Researcher: The target is an NLP/P60-family protein from the unclassified Parcubacteria group.

Target sequence: MRHELIEKVISAARSCIGHARYRRSALLYHAPQIVNCWTLTKWVYGQAGIVLPDYPVEQRQFCVDVTFDERVVGDLIFRTSVRNTVDPVRGDSVGHVGIITGRDMVIHATNRERRNGVFEESLGNYLKDYQHRGVGRFVVR

Starting minibinder: QPRFRSRAGPPTTPEERAEARAYLRAEIREKRKELRAFTAGLAAGSLSAKERRLTAEYIEDLLEEIKEIRAELAQ

Co-folded model of the target and the binder:
């Protein structure tokens, strides 16, 4: 059951590479052709039958927190960005979200570093210049 | 946060299309506010070189997004 969910999530995320454009103000129904960081994750999980909430901070609140060392494929990984939303419960802020696709790999939508679209890249590159804001795992509750 | 942003499917009725257009116009207004704020922050001179570069990139993103939304409204 869980590995089938993760296969669907990863397959959907990878299907966007080379095909999606980034727009920060993207609407959910523009996905997957036009996405931002959280409409991508919401669309991807939607393909596996899971409805994530809007926005990175809400997606983190929705998930179970796991430590960075316990991260696995399919987990959401959060960080800051240039613009961030305050998490009133935790007292920090979140600006971006991606999907872990390997021990040290992430897929996310971005328009930084002269890119525009959905990319798979190292976690090191994903987190450079930004602050890590946790790993979240979807679980049935 | 605008309720319409999380709608799963494209608008299909005249009322839904009107809501989508109103939402898009409101997005332009908010982006223009952001544009003014980032431009003022850049001009104030208190940012590091890295912060100035990132802020300039965000300004370019806002301008491009406004252009894209205007094109969508023109359809």
């Amino acid at each position: 059951m869980r590995h089938e969910l993760i296969e669907k999530v990863i397959s959907a995320a990878r299907s966007c590479i080379g095909h999606a454009r980034y727009r920060r103000s993207a609407l959910l129904y523009h996905a997957p052709q036009i996405v931002n960081c959280w409409t991508l994750t919401k669309w991807v999980y939607g393909q596996a039958g899971i409805v994530l909430p809007d926005y990175p901070v809400e997606q983190r609140q929705f998930c179970v927190d796991v430590t960075f060392d316990e991260r696995v494929v399919g987990d959401l990984i959060f960080r800051t960005s240039v613009r961030n939303t305050v998490d009133p419960v935790r007292g920090d802020s979140v600006g971006h979200v991606g999907i872990i696709t390997g021990r040290d790999m992430v897929i996310h939508a971005t328009n930084r570093e002269r890119r525009n679209g959905v990319f798979e890249e190292s976690l090191g590159n994903y987190l450079k210049d930004y602050q890590h804001r946790g790993v979240g795992r979807f679980v049935v509750r | 946060q605008p309720r319409f942003r999380s709608r799963a499917g494209p608008p299909t009725t005249p009322e839904e299309r009107a809501e989508a257009r109103a939402y898009l116009r409101a997005e332009i207004r908010e982006k223009r506010k952001e544009l003014r704020a980032f431009t003022a922050g850049l001009a104030a001179g208190s940012l590091s070189a890295k912060e100035r570069r990132l802020t300039a990139e965000y300004i370019e993103d806002l301008l491009e997004e406004i252009k894209e939304i205007r094109a969508e409204l023109a359809q």

Modeller: Every structure and change in binding here is a computed prediction, unconfirmed by measurement.

Researcher: How would you characterise the effect of K50V on binding?

Modeller: Predicted binding improves. In the binder's second helix, the lysine forms a salt bridge with target D129. Valine gives that up and packs against the same residue, while binder L54 gains packing on target Y130. A compact nonpolar group may suit this loop better than a long, charged one. This design becomes the incumbent.

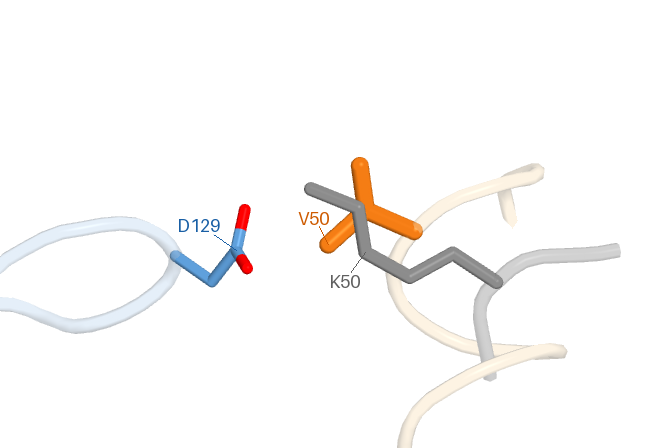
K50V beside target D129, with the old side chain gray, the new one orange and target residues blue. Each close-up shows one of several predicted models, with close polar atoms joined by dashes; a bond that most other predictions lack is treated as absent in the text.

Researcher: Is V50Q better, worse or the same as the incumbent?

Modeller: Worse, by prediction. Glutamine only grazes target D129, and binder R53 loses its salt bridge to that aspartate. A flexible polar side chain seems a poor substitute for valine's packing, so V50 stays.

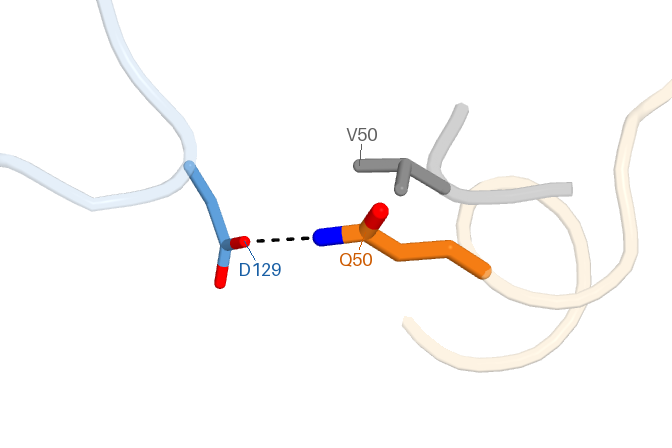
V50Q beside target D129.

Researcher: Would Y58W hurt the binder's grip?

Modeller: Yes, it is expected to weaken it. The tyrosine, midway along the second helix, packs against target R24 and V82. Tryptophan keeps both and adds target R83, so the contacts don't explain the decline. Y58 is retained.

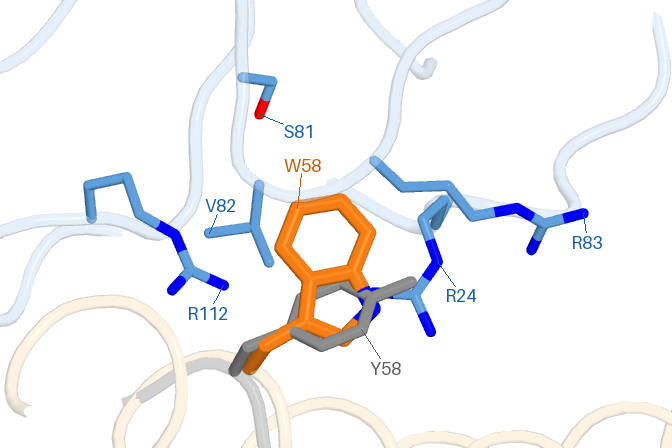
Y58W among target R24, S81, V82, R83 and R112.

Researcher: How do you rate V50A, R53E and E65S together?

Modeller: Most likely very harmful, and the complex can no longer be modelled with confidence. In the incumbent, V50 packs on target D129, R53 pairs with its charge, and E65 forms a salt bridge and a hydrogen bond with target R24. Glutamate at 53 could repel D129, but the mutations can't be judged separately here. None is kept.

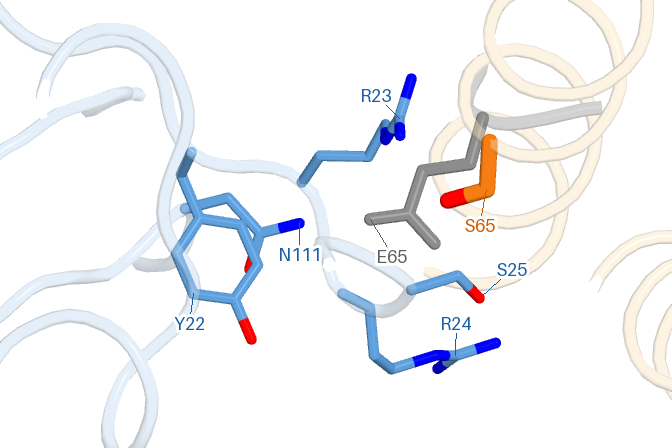
E65S with target Y22, R23, R24, S25 and N111.

Researcher: Does Y58E make a stronger or a weaker candidate?

Modeller: Weaker, the prediction suggests. Glutamate still contacts target V82 and forms a salt bridge with target R83, but loses the ring's packing on target R24. Since tryptophan also falls short, tyrosine's particular size and shape may matter. The incumbent stands.

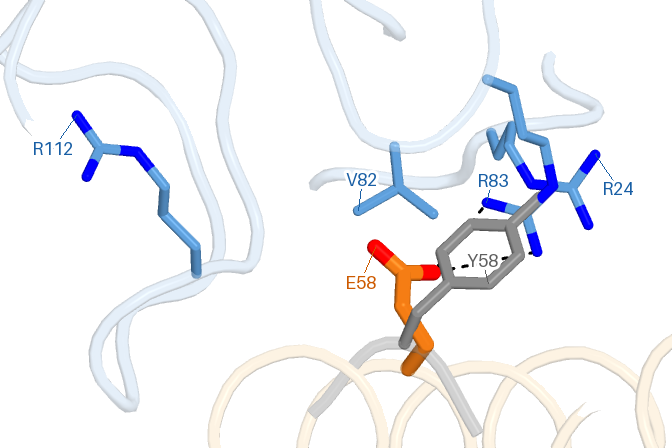
Y58E with target R24, V82, R83 and R112.

Researcher: What is the outcome of combining P10F, L54Q and E68T?

Modeller: Impaired binding in the model. In the binder's N-terminal loop, phenylalanine packs on target Y29 as proline does. In the second helix, L54Q trades packing on target Y130 for a hydrogen bond to the target's D129 backbone. E68T loses a salt bridge to target R21 and only brushes target R23. Either loss could contribute, and all three are dropped.

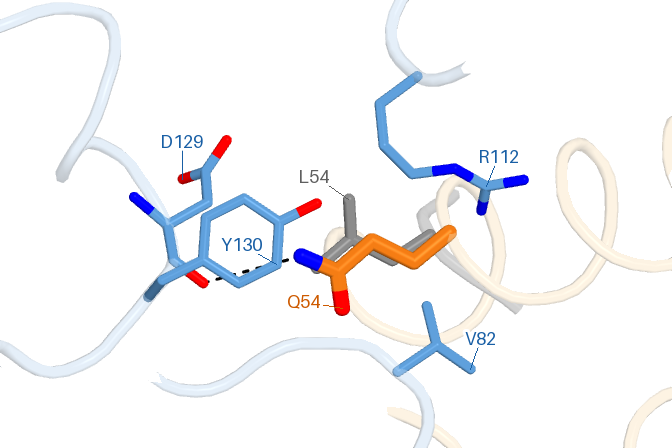
L54Q with target V82, R112, D129 and Y130.

Researcher: How does E34R compare with the incumbent?

Modeller: It is predicted to be far worse, with no reliable bound arrangement. The glutamate, in the first helix, packs against target R83 and forms a salt bridge with it. Arginine would put two positive charges together, a plausible cause. E34 stays.

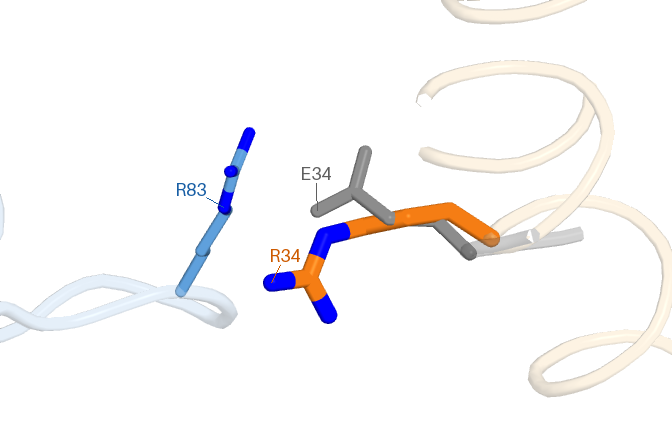
E34R with target R83.

Researcher: Would F4Y weaken the binder's hold?

Modeller: No, it should improve it, according to the prediction. Both rings pack on target L27 from the N-terminal loop. Nearby, binder P2 gains a backbone hydrogen bond to target Y55 and binder R5 bonds to the target's R24 backbone, though binder P11 loses its packing on target Y29. The benefit may come from the loop resettling. F4Y is carried forward.

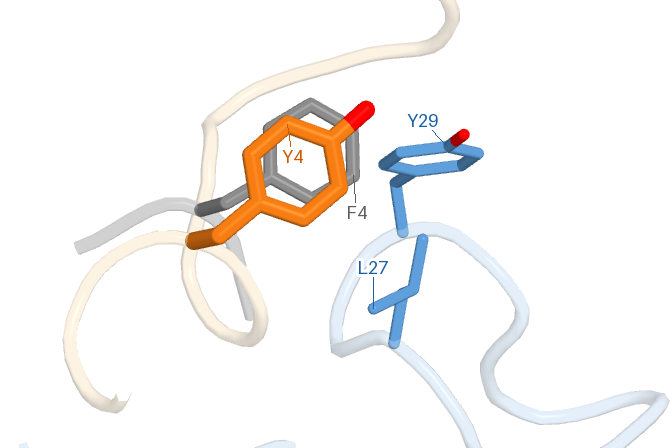
F4Y beside target L27 and Y29.

Researcher: How would you rate E34D?

Modeller: Beneficial, most likely, in the model. In this incumbent the glutamate forms salt bridges with target R24 and R83. The shorter aspartate keeps only R83, and binder Y58 gains packing on that arginine. The loop's new hydrogen bonds and binder D61's salt bridge to target R112 disappear, so the contacts don't readily explain the gain. This is the new incumbent.

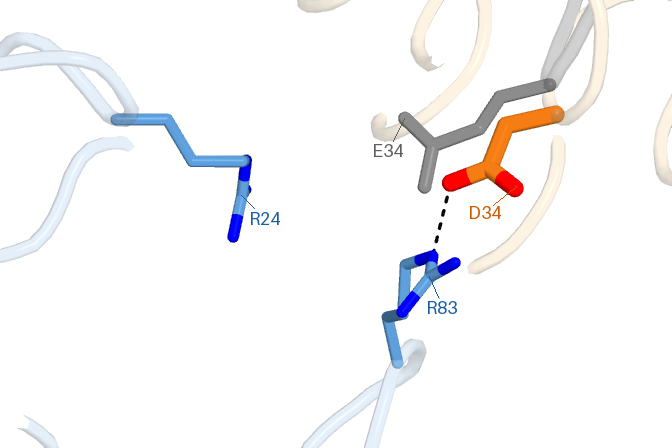
E34D with target R24 and R83.

Researcher: Is E57D a stronger or a weaker candidate?

Modeller: Weaker, as computed. From the second helix, glutamate packs on target R112 and pairs with its charge, whereas aspartate makes no lasting contact. It is probably too short to reach, so E57 remains.

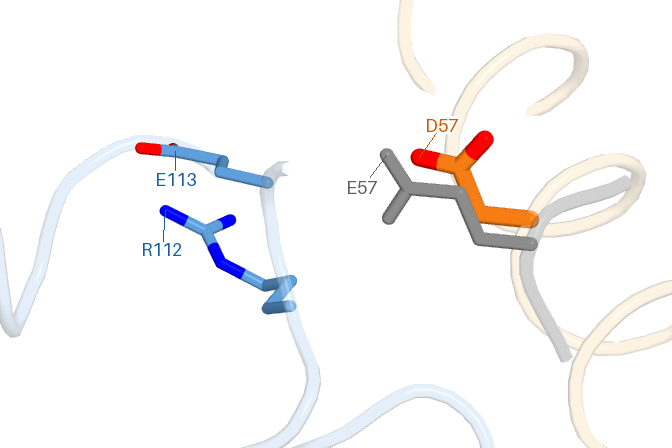
E57D with target R112 and E113.

Researcher: What does V50A do on its own?

Modeller: It severely impairs predicted binding. Alanine loses valine's packing on target D129, and binder R53 and L54 lose hold of target D129 and Y130, respectively. New contacts elsewhere, including binder R3 with target Y55, don't compensate. Valine's branched side chain appears to support this whole patch, and it stays.

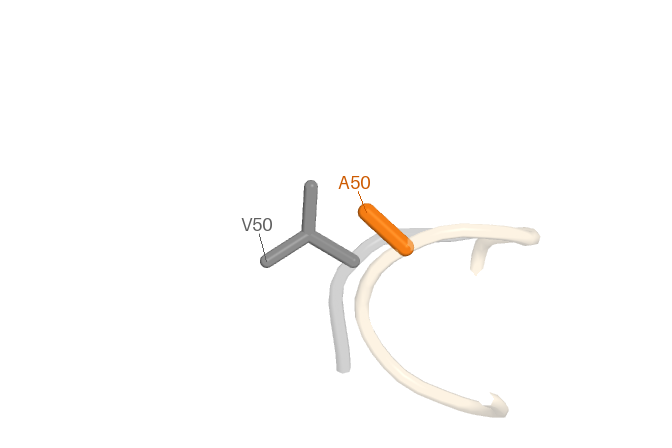
V50A, with the old binder laid onto the new pose and no target residue near enough to draw.

Researcher: Is a design with R53Q, E57Q and E72M better, worse or the same?

Modeller: Much worse in the prediction, which finds no trustworthy placement for the binder. These second-helix residues form salt bridges with target D129, R112 and R23, respectively, and all become neutral. Charge pairing probably matters here, though no single mutation can be blamed. The incumbent is unchanged.

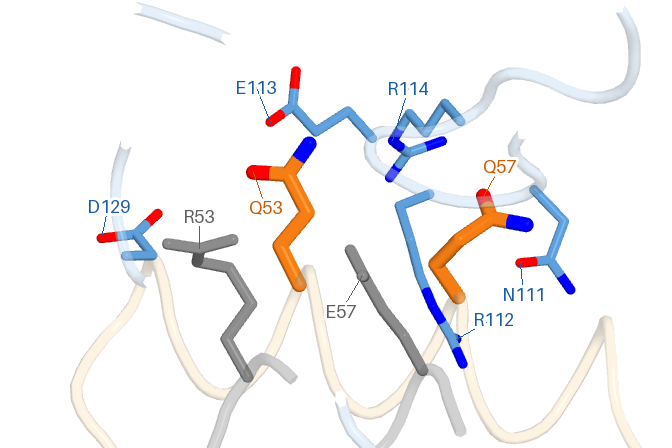
E57Q and R53Q with target N111, R112, E113, R114 and D129.

Researcher: Would I69E hurt the grip?

Modeller: Yes, it is expected to weaken it greatly. The isoleucine, late in the second helix, only skims target S25. Glutamate hydrogen-bonds to that serine and packs on target R23, but binder Y58 and D61 lose contacts with target R24, and binder E65 loses its bond to the target's S25 backbone. The new acid may disturb its neighbours' fit. I69 is kept.

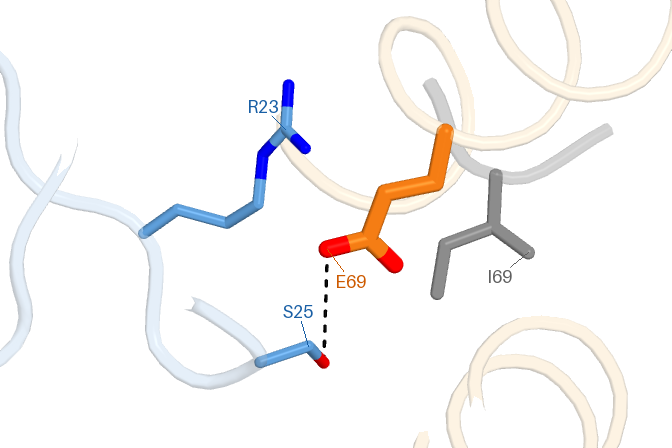
I69E beside target R23 and S25.

Researcher: How does R5I rate?

Modeller: Probably beneficial, the model says. In the N-terminal loop, arginine packs on target L27, W38 and Y55 and shares a backbone hydrogen bond with target L28. Isoleucine touches L27 and L28 only lightly, but binder Y4 now packs on W38 and hydrogen-bonds to the target backbone at A26 and L28. The gain may come from that rearrangement. R5I joins the incumbent.

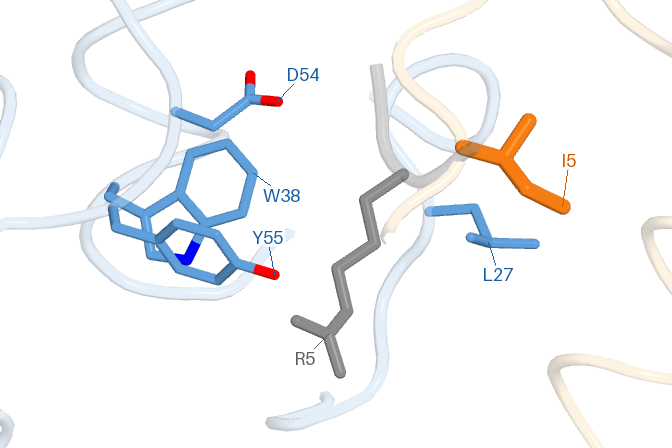
R5I with target L27, W38, D54 and Y55.

Researcher: Would E65D be a stronger or a weaker candidate?

Modeller: Weaker, it seems from the prediction. The glutamate, in the second helix, packs on target R23 and R24 and hydrogen-bonds to the target backbone at R24 and S25. Aspartate shifts toward S25, bonding to its side chain and backbone, but gives up R23 and the R24 backbone bond. That trade seems unfavorable in this design, so E65 stays.

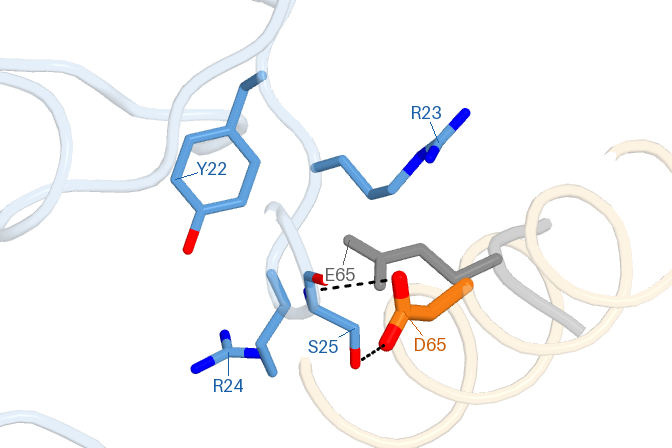
E65D with target Y22, R23, R24 and S25.

Researcher: How would you characterise A8S?

Modeller: Predicted binding is essentially unchanged. At this loop position, alanine and serine both make only glancing contact with target L28 and Y29, and the hydroxyl finds no partner on the target. The incumbent keeps A8.

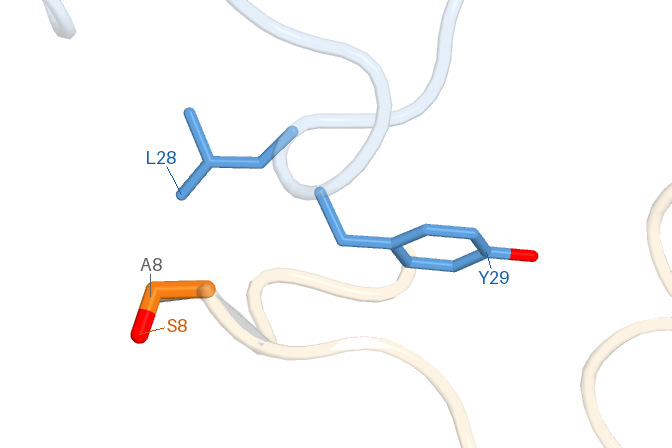
A8S beside target L28 and Y29.

Researcher: Are G9E, K31D and E65D together better, worse or the same?

Modeller: Better, by prediction. Loop position 9 scarcely meets target Y29 either way. In the first helix, K31D exchanges a hydrogen bond to target S25 for a salt bridge with target R24, which plausibly suits this arginine-rich surface. D65 again bonds to S25. Binder E57 gains contacts with target R112 and E113, while binder Y4 loses those it had just acquired. The credit belongs to the combination, which becomes the incumbent.

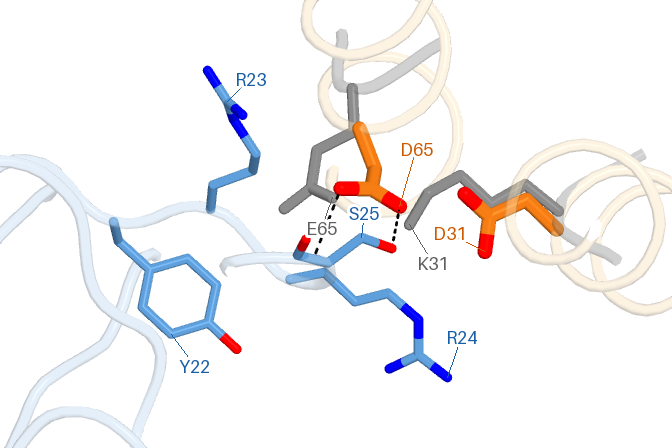
E65D and K31D with target Y22, R23, R24 and S25.

Researcher: Would reverting with D65E hurt the grip?

Modeller: Yes, it is predicted to weaken binding. Glutamate keeps the bonds to target S25 and adds a salt bridge and a backbone contact with target R24, and binder Y4 regains its contacts. However, binder E27, E57 and Y58 lose hydrogen bonds to target S25, E113 and R24, respectively. The preferred acid evidently depends on context, perhaps because binder D31 now pairs with R24. D65 stays.

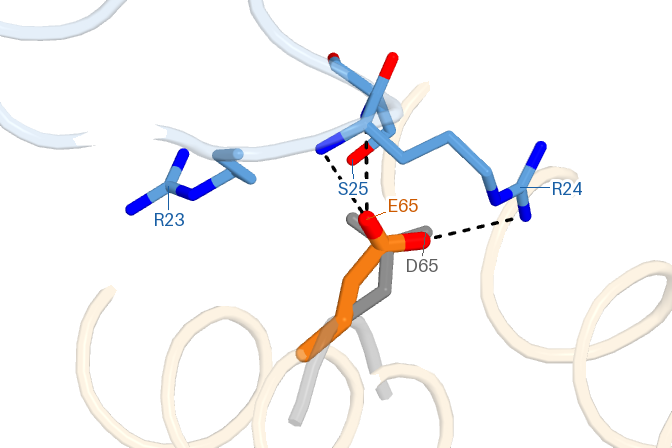
D65E with target R23, R24 and S25.

Researcher: Which design is best overall?

Modeller: The one carrying F4Y, R5I, G9E, K31D, E34D, K50V and E65D. Its predicted binding is far better than the starting design's, and its interface is modelled with confidence.

Final sequence: QPRYISRAEPPTTPEERAEARAYLRAEIREDRKDLRAFTAGLAAGSLSAVERRLTAEYIEDLLEDIKEIRAELAQ

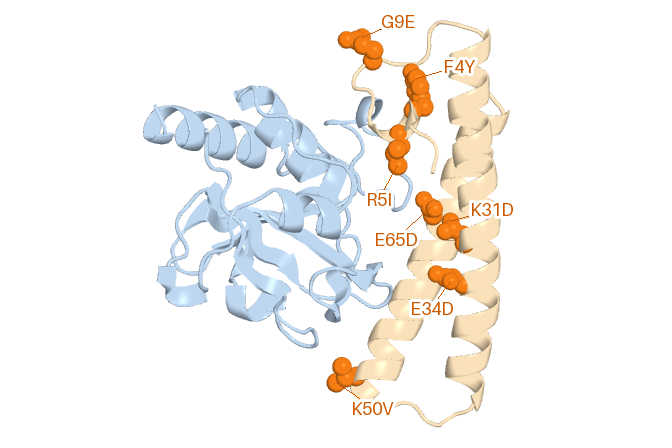
The final complex, with the target pale blue, the binder pale orange and side chains that differ from the start as orange spheres.

Researcher: What does this target want from a binder?

Modeller: The predictions favor acids facing its arginines: binder D31 toward target R24, D34 toward R83, E57 and D61 toward R112, and E68 and E72 toward R21 and R23. Length matters too, with aspartate preferred at binder position 34 and glutamate at 57. At 65, aspartate wins only alongside E9 and D31.

They also favor well-fitted packing. Binder V50 and L54 rest on target D129 and Y130, with binder R53 supplying the salt bridge to D129, and binder Y58 lies against target R24, V82 and R83. In the final binder's loop, Y4 packs on target Y29, and I5 on target L27 and W38.

On the binder, they argue against arginine at 34, alanine or long polar side chains at 50, tryptophan or glutamate at 58, glutamate at 69, and neutralising several salt-bridging residues at once.